# Nanobody side chains against a Bilophila thioesterase domain

The target is a thioesterase domain-containing protein from Bilophila.

Target sequence: MSPSVQAIRRFLEAHDRFAAHNGITVEDADYDYGKVSLAFEDHAKNSLDMLHGGALFTLADMAFGLASNFGQEDGTMISTNATISYMKSAKTGPIVAEARLANGGRHLATYEVKIYDGQGTYIACAMISGYRLDTKLAIEE

Starting nanobody, numbered sequentially along the chain: QLQLVESGGGLVQAGGSMRLSCAASRNSDDRPTGWHRQAPGKQRELVAKIGHERTDYADSVKGRFTISRDNTKNTVYLQMNSLKVEDTAVYYCAAFGIFTFKRYWGQGTQVTVSS

Computed backbone of the complex, before any changes:
Amino acid sequence: MSPSVQAIRRFLEAHDRFAAHNGITVEDADYDYGKVSLAFEDHAKNSLDMLHGGALFTLADMAFGLASNFGQEDGTMISTNATISYMKSAKTGPIVAEARLANGGRHLATYEVKIYDGQGTYIACAMISGYRLDTKLAIEE
Amino acid sequence: QLQLVESGGGLVQAGGSMRLSCAASRNSDDRPTGWHRQAPGKQRELVAKIGHERTDYADSVKGRFTISRDNTKNTVYLQMNSLKVEDTAVYYCAAFGIFTFKRYWGQGTQVTVSS
Repeated sequence: MSPSVQAIRRFLEAHDRFAAHNGITVEDADYDYGKVSLAFEDHAKNSLDMLHGGALFTLADMAFGLASNFGQEDGTMISTNATISYMKSAKTGPIVAEARLANGGRHLATYEVKIYDGQGTYIACAMISGYRLDTKLAIEE
Repeated sequence: QLQLVESGGGLVQAGGSMRLSCAASRNSDDRPTGWHRQAPGKQRELVAKIGHERTDYADSVKGRFTISRDNTKNTVYLQMNSLKVEDTAVYYCAAFGIFTFKRYWGQGTQVTVSS
């Protein structure tokens, strides 16, 4: 695990309490790329004993946040619209979400987030658009 | 404090090649790092950047310049090929935090491309 990923994990564990409470782990981050995981455990399941759609959405949103904000010099990108399609049930964990830039420029961008189960089955997809603010996020290292 | 020292600049003929080095005084790990340049009378502009593994380049240097990292030496390189007179500038290395806009700049190294 790279030193940059370790620093991101420490920051988000301390400050993104929702993601931490839900057991979401940062796996990788780079320019226009984010990878996060969620263990397939009982707390993430709905009343049908299936992986909760809200957990999948949170996982996608966090992948977007990593991809859109890694190493950015211009300002913090925040989401403005997100659509998720739930296509298949997860069979095994970990559940992995990967965000990549689909298109965009300095101010507006759209990222595609693909979500897979532990066997590599493509179970969900999100399209998340963001707007880059002039406001900057400060991270202590 | 993290300090960055650029080296490898100098005089080169148009069409030539040169490699710049940005050495960190302490372990810089895989910290996002970029090369910027400033020609006389112009604003400083980004030339190339490298994150953990991904790279990006200004359009004016794509295909000619390559940024790379050697973590065992705490050094980021800029390989400049097919140099043009308009590449003449002071080249600065910068490293910064992953989600922060805090930057650490080097002192710069002069690159002069003669026709």

All structures and binding effects here are computational predictions, not experimental measurements.

## CDR3 and CDR1

The first mutant carries Thr100Ala in the binder's CDR3, where threonine rests against target Ala138 and Ile139. Its predicted grip on the target is looser than before. The model cannot place it reliably, so lost packing is only a plausible cause. The starting design remains the parent sequence.

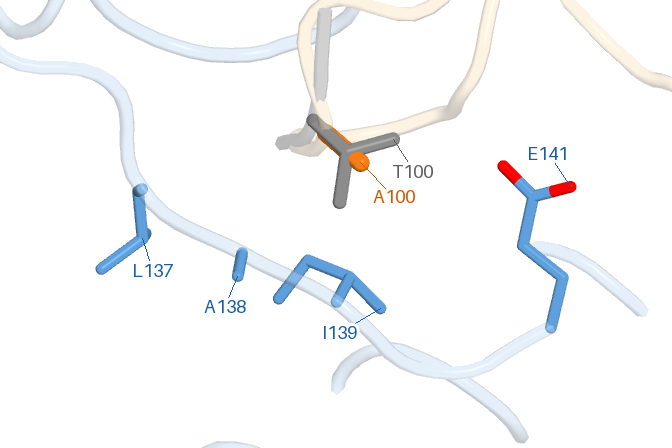
Thr100Ala is shown with the old side chain gray, the new one orange, and target Leu137, Ala138, Ile139 and Glu141 blue. The close-ups each come from a single predicted structure, whose polar contacts are dashed; the text counts only contacts that most of the models share.

The next mutant combines Arg31Lys and Phe99Ile. Binder Arg31 forms a salt bridge with target Glu141, while Phe99 contacts target Ile8, Leu66, Asn69, Phe70 and Ile139. Were the binder to take on both, the expected result would be little change in binding. The lysine only grazes target Ser4, and the isoleucine meets target Phe11. These sparser contacts do not explain the tolerance, and neither edit is kept.

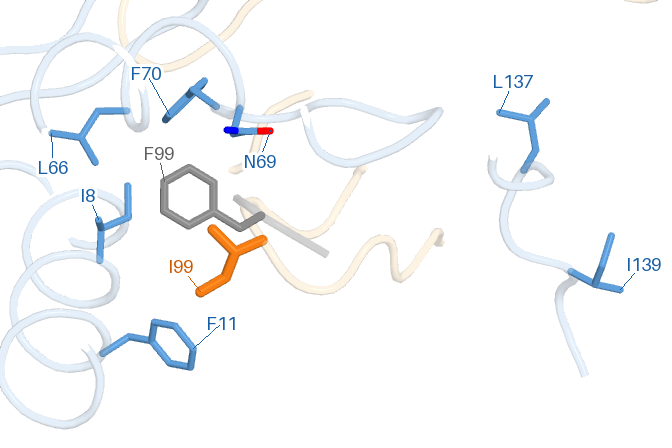
Phe99Ile is shown with target Ile8, Phe11, Leu66, Phe70 and Ile139.

## CDR2 and CDR1 near the target's N-terminal region

Glu53Arg replaces a CDR2 glutamate whose backbone hydrogen-bonds to target Asp30. This edit is predicted to favor binding and enters the parent sequence. Arginine keeps that bond and adds a salt bridge to target Asp28, suggesting that positive charge suits this acidic strand. Binder His52 also gains hydrogen bonds to target Ser2, Asp28 and the Ala29 backbone, while binder Arg54 loses some packing but escapes the like charge of target Arg100.

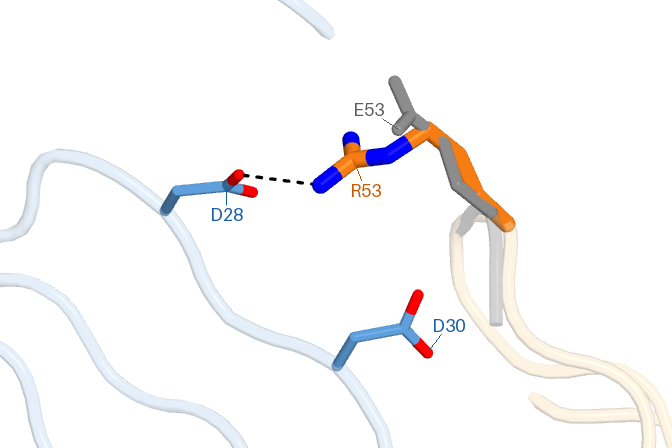
Glu53Arg is shown with target Asp28 and Asp30.

His52Gln alters that neighboring histidine, which also lies against target Asp30. The substitution sharply reduces predicted affinity and is dropped. No dependable complex emerges. Glutamine can form hydrogen bonds too, but probably cannot reproduce the ring's geometry.

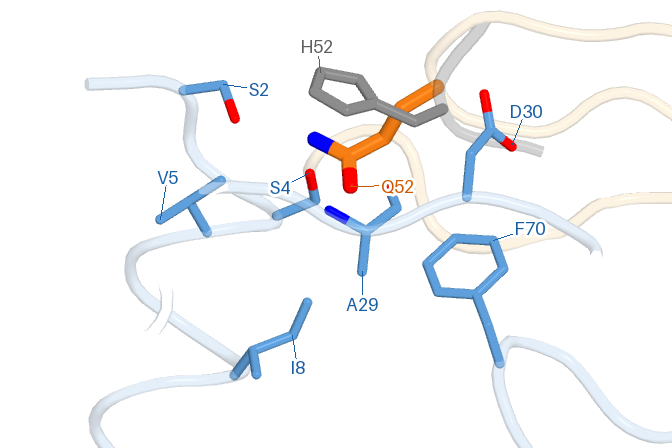
His52Gln is overlaid on the parent's pose, near target Ser2, Ser4, Ala29 and Asp30.

In CDR1, Asp30Tyr replaces a binder aspartate that touches target Ser4 and hydrogen-bonds to its backbone. The mutant's modelled grip is far looser, so aspartate stays. The new placement is uncertain, but a small acidic group plausibly suits the start of the target's helix better than a bulky ring.

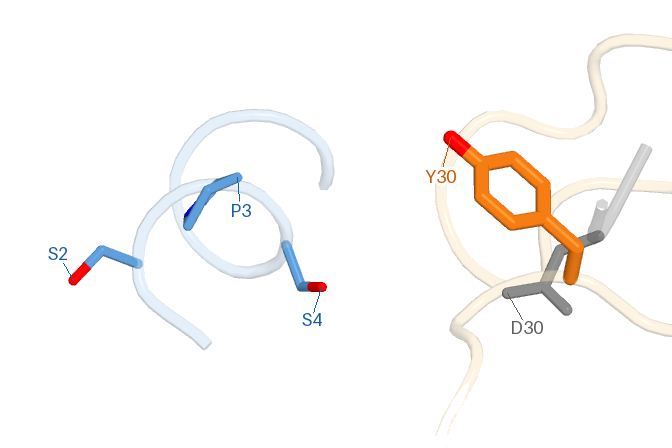
Binder Asp30Tyr is shown with target Ser2, Pro3 and Ser4.

Arg53Tyr exchanges the binder arginine paired with target Asp28. Were the binder to take it on, the result would be a predicted loss of binding, so arginine is retained. The model settles on no clear arrangement. Tyrosine, like the original glutamate, lacks the positive charge this site appears to prefer.

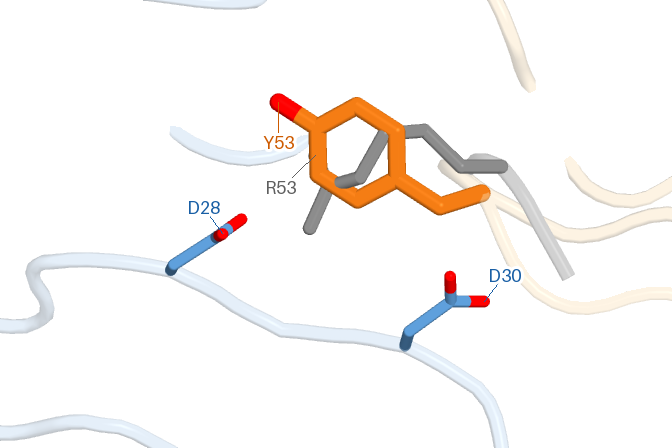
Arg53Tyr is shown with target Asp28 and Asp30.

Gly51Ile adds a branched side chain where the binder just brushes target Asp30, Tyr31 and Phe70. The edit is computed to strongly disfavor binding and is set aside. Its contacts cannot be trusted, but isoleucine may crowd the interface or distort a loop shape that glycine permits.

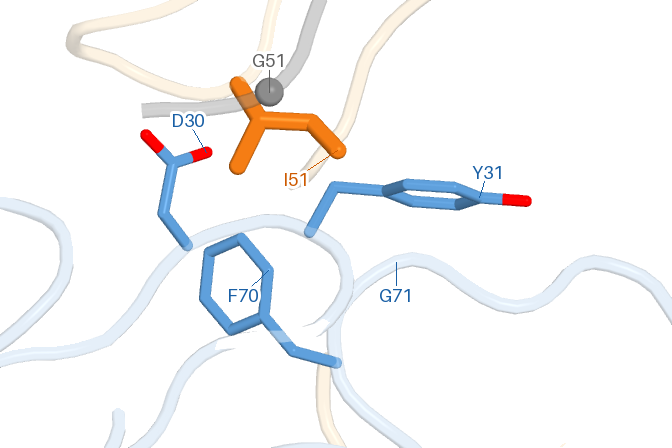
Gly51Ile is shown with target Asp30, Tyr31, Phe70 and Gly71.

Arg31Leu with Gly51His changes the same glycine along with the binder arginine that pairs with target Glu141. Together they greatly reduce predicted affinity, and neither is kept. No reliable binding mode appears. Lost charge, added bulk at position 51, or both could be responsible.

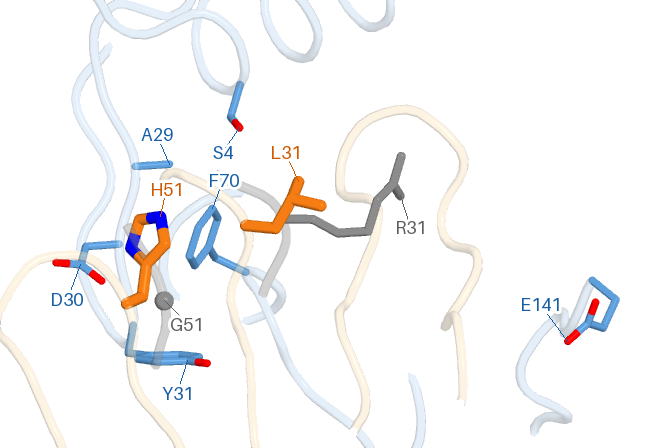
Gly51His and Arg31Leu are shown with target Ser4, Asp30, Tyr31, Phe70 and Glu141.

## CDR3 between the target's first helix and its tail

Phe101His replaces a binder ring lying against target Gln72, Glu73, Gly75, Thr76 and Lys136. The predicted grip is tighter than before, and the edit joins the parent sequence. Histidine contacts target Glu73, Lys136 and Leu137 and hydrogen-bonds to the Leu137 backbone, so a polar ring may better suit these loops. Elsewhere, binder Asp29 gains a salt bridge to target Arg10.

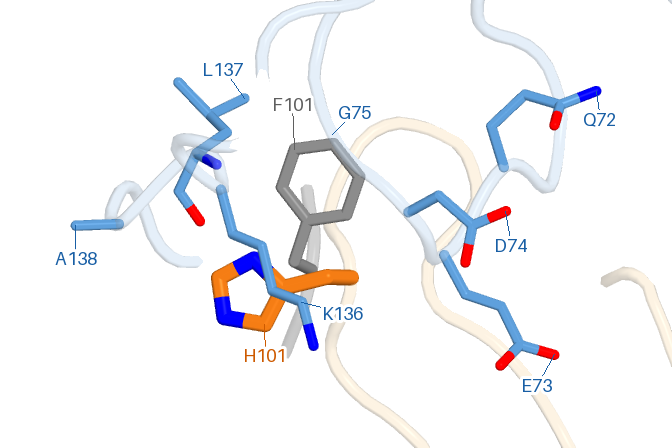
Phe101His is shown with target Gln72, Glu73, Lys136 and Leu137.

Ile98Phe changes a binder residue that touches target Ile8 and Phe70 and hydrogen-bonds through its backbone to target Gly71 and Glu141. The expected result is an improvement in binding, and the edit is carried forward. Phenylalanine preserves these interactions and also presses against target Ser4, Ala7 and Glu141, probably filling the space beside the helix more completely.

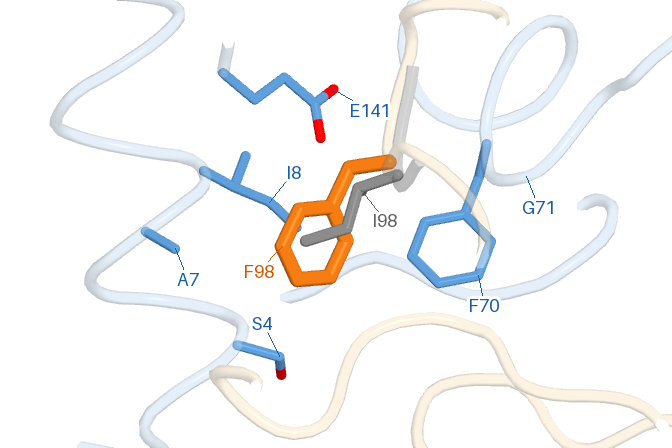
Ile98Phe is shown with target Ser4, Ala7, Ile8, Phe70, Gly71 and Glu141.

## CDR2 at the acidic strand

His52Ala removes the binder ring that now hydrogen-bonds to target Ser2, Ser4 and Asp28. In the model this strongly disfavors binding, so histidine stays. The mutant has no well-defined placement. As with glutamine, loss of the ring's polar network is the likely cause.

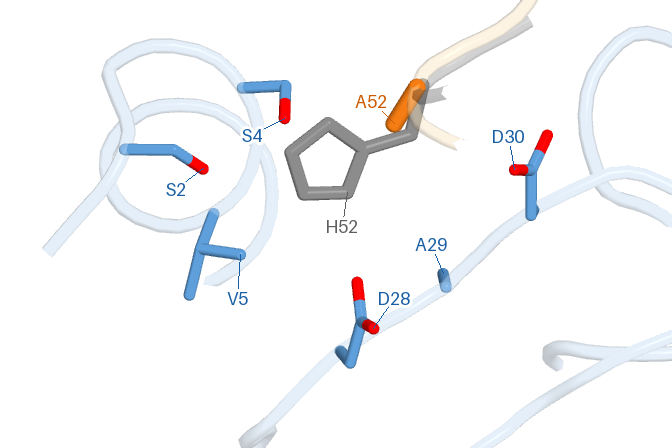
His52Ala is overlaid on the parent's pose, near target Ser2, Ser4, Asp28 and Asp30.

Gly51Tyr with His52Asp replaces that histidine and the glycine skimming target Asp30, Tyr31 and Phe70. The pair greatly reduces computed affinity and is discarded. The complex is again uncertain. Tyrosine may be too large, and aspartate may repel the acidic strand, but their effects cannot be separated.

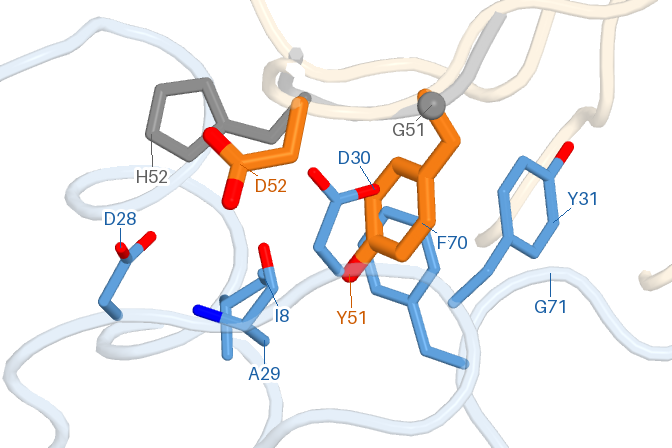
Gly51Tyr and His52Asp are overlaid on the parent's pose, near target Asp28, Asp30, Tyr31 and Phe70.

## The target's C-terminal tail

Thr100Tyr and Arg103Asp come together in CDR3. The threonine now touches target Phe11, Leu137, Ile139 and Glu141, and the arginine forms a salt bridge with target Glu73. This mutant's predicted grip is tighter, and both edits enter the parent sequence.

Tyrosine meets target Phe11 and Thr76 and makes a backbone hydrogen bond with target Ile139, while aspartate pairs with target Lys136. Target Glu73 gains a hydrogen bond from framework His36, although binder Phe98 loses its backbone bonds to the target. Aromatic packing and the new charge pairing may both help, but neither edit is tested alone.

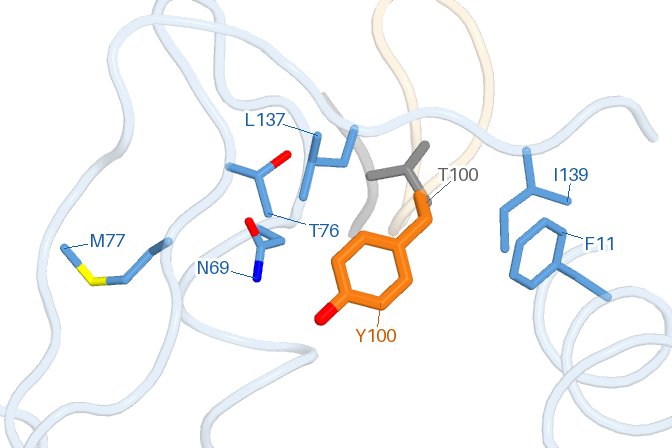
Thr100Tyr is shown with the old binder overlaid on the new pose, near target Phe11, Thr76 and Ile139.

Arg31Lys now appears alone, at the binder's salt bridge to target Glu141. Were the binder to take it on, the result would be a large predicted loss of binding, so arginine stays. Lysine finds no lasting partner, and binder Asp29 loses its contacts with target Ser4, Ala7 and Arg10. Arginine's reach may matter in this setting, though the earlier neutral result alongside Phe99Ile suggests that the cost depends on the surrounding sequence.

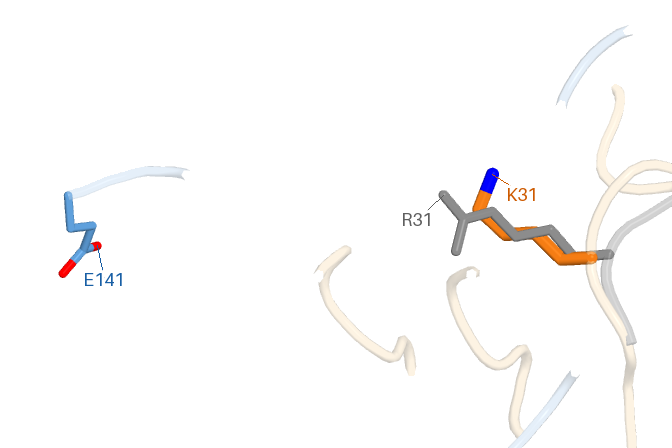
Arg31Lys is shown with target Glu141.

## CDR2 beside target Tyr31

Ile50Trp enlarges a binder residue whose backbone hydrogen-bonds to target Tyr31. The edit is predicted to strongly disfavor binding and is not kept. That bond survives, but binder His52 loses its hydrogen bonds to target Ser2 and Asp28, suggesting that the bulky indole shifts the loop.

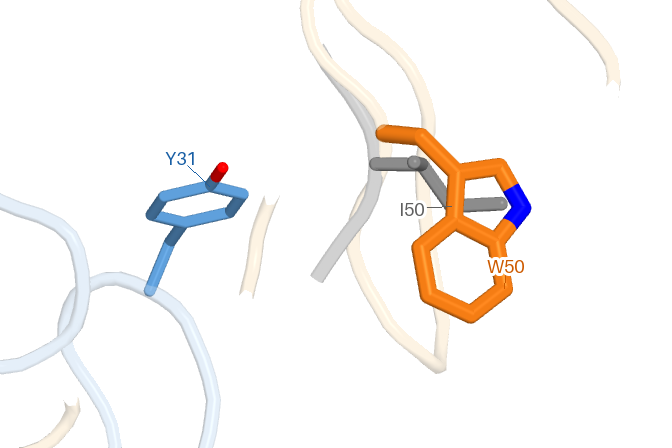
Ile50Trp is shown with target Tyr31.

## The whole interface

The best design of the series carries Glu53Arg, Ile98Phe, Thr100Tyr, Phe101His and Arg103Asp. It is predicted to bind far better than the start, with a confidently modelled interface.

Its sequence: QLQLVESGGGLVQAGGSMRLSCAASRNSDDRPTGWHRQAPGKQRELVAKIGHRRTDYADSVKGRFTISRDNTKNTVYLQMNSLKVEDTAVYYCAAFGFFYHKDYWGQGTQVTVSS

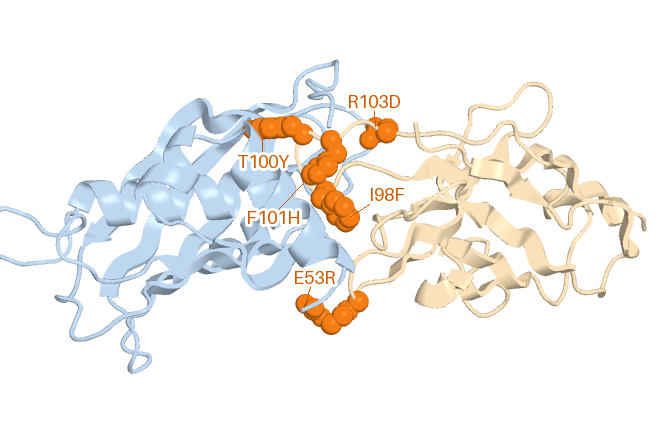
The final complex shows the target in pale blue and the binder in pale orange, with side chains that differ from the start as orange spheres.

In CDR2, the predictions favor glycine at 51, histidine at 52 and a positive arginine at 53, facing the target's acidic strand. In CDR1, they favor keeping Asp30 by the target's first helix and Arg31 paired with target Glu141, while binder Asp29 reaches target Arg10.

In CDR3, they favor an aromatic Phe98 against target Ile8 and Phe70, and Tyr100 near target Phe11 together with an acidic Asp103 at target Lys136. Histidine is preferred to phenylalanine at 101, although its partners shift to target Phe11 and Glu141 in the final complex. Binder Phe99 occupies a hydrophobic patch, but isoleucine is tolerated there in a double mutant.

The predictions argue against added bulk at binder positions 30, 50 and 51, replacing His52, removing the positive charge at 53, or trimming position 100 to alanine. Even a conservative exchange such as Arg31Lys needs checking in each new parent sequence.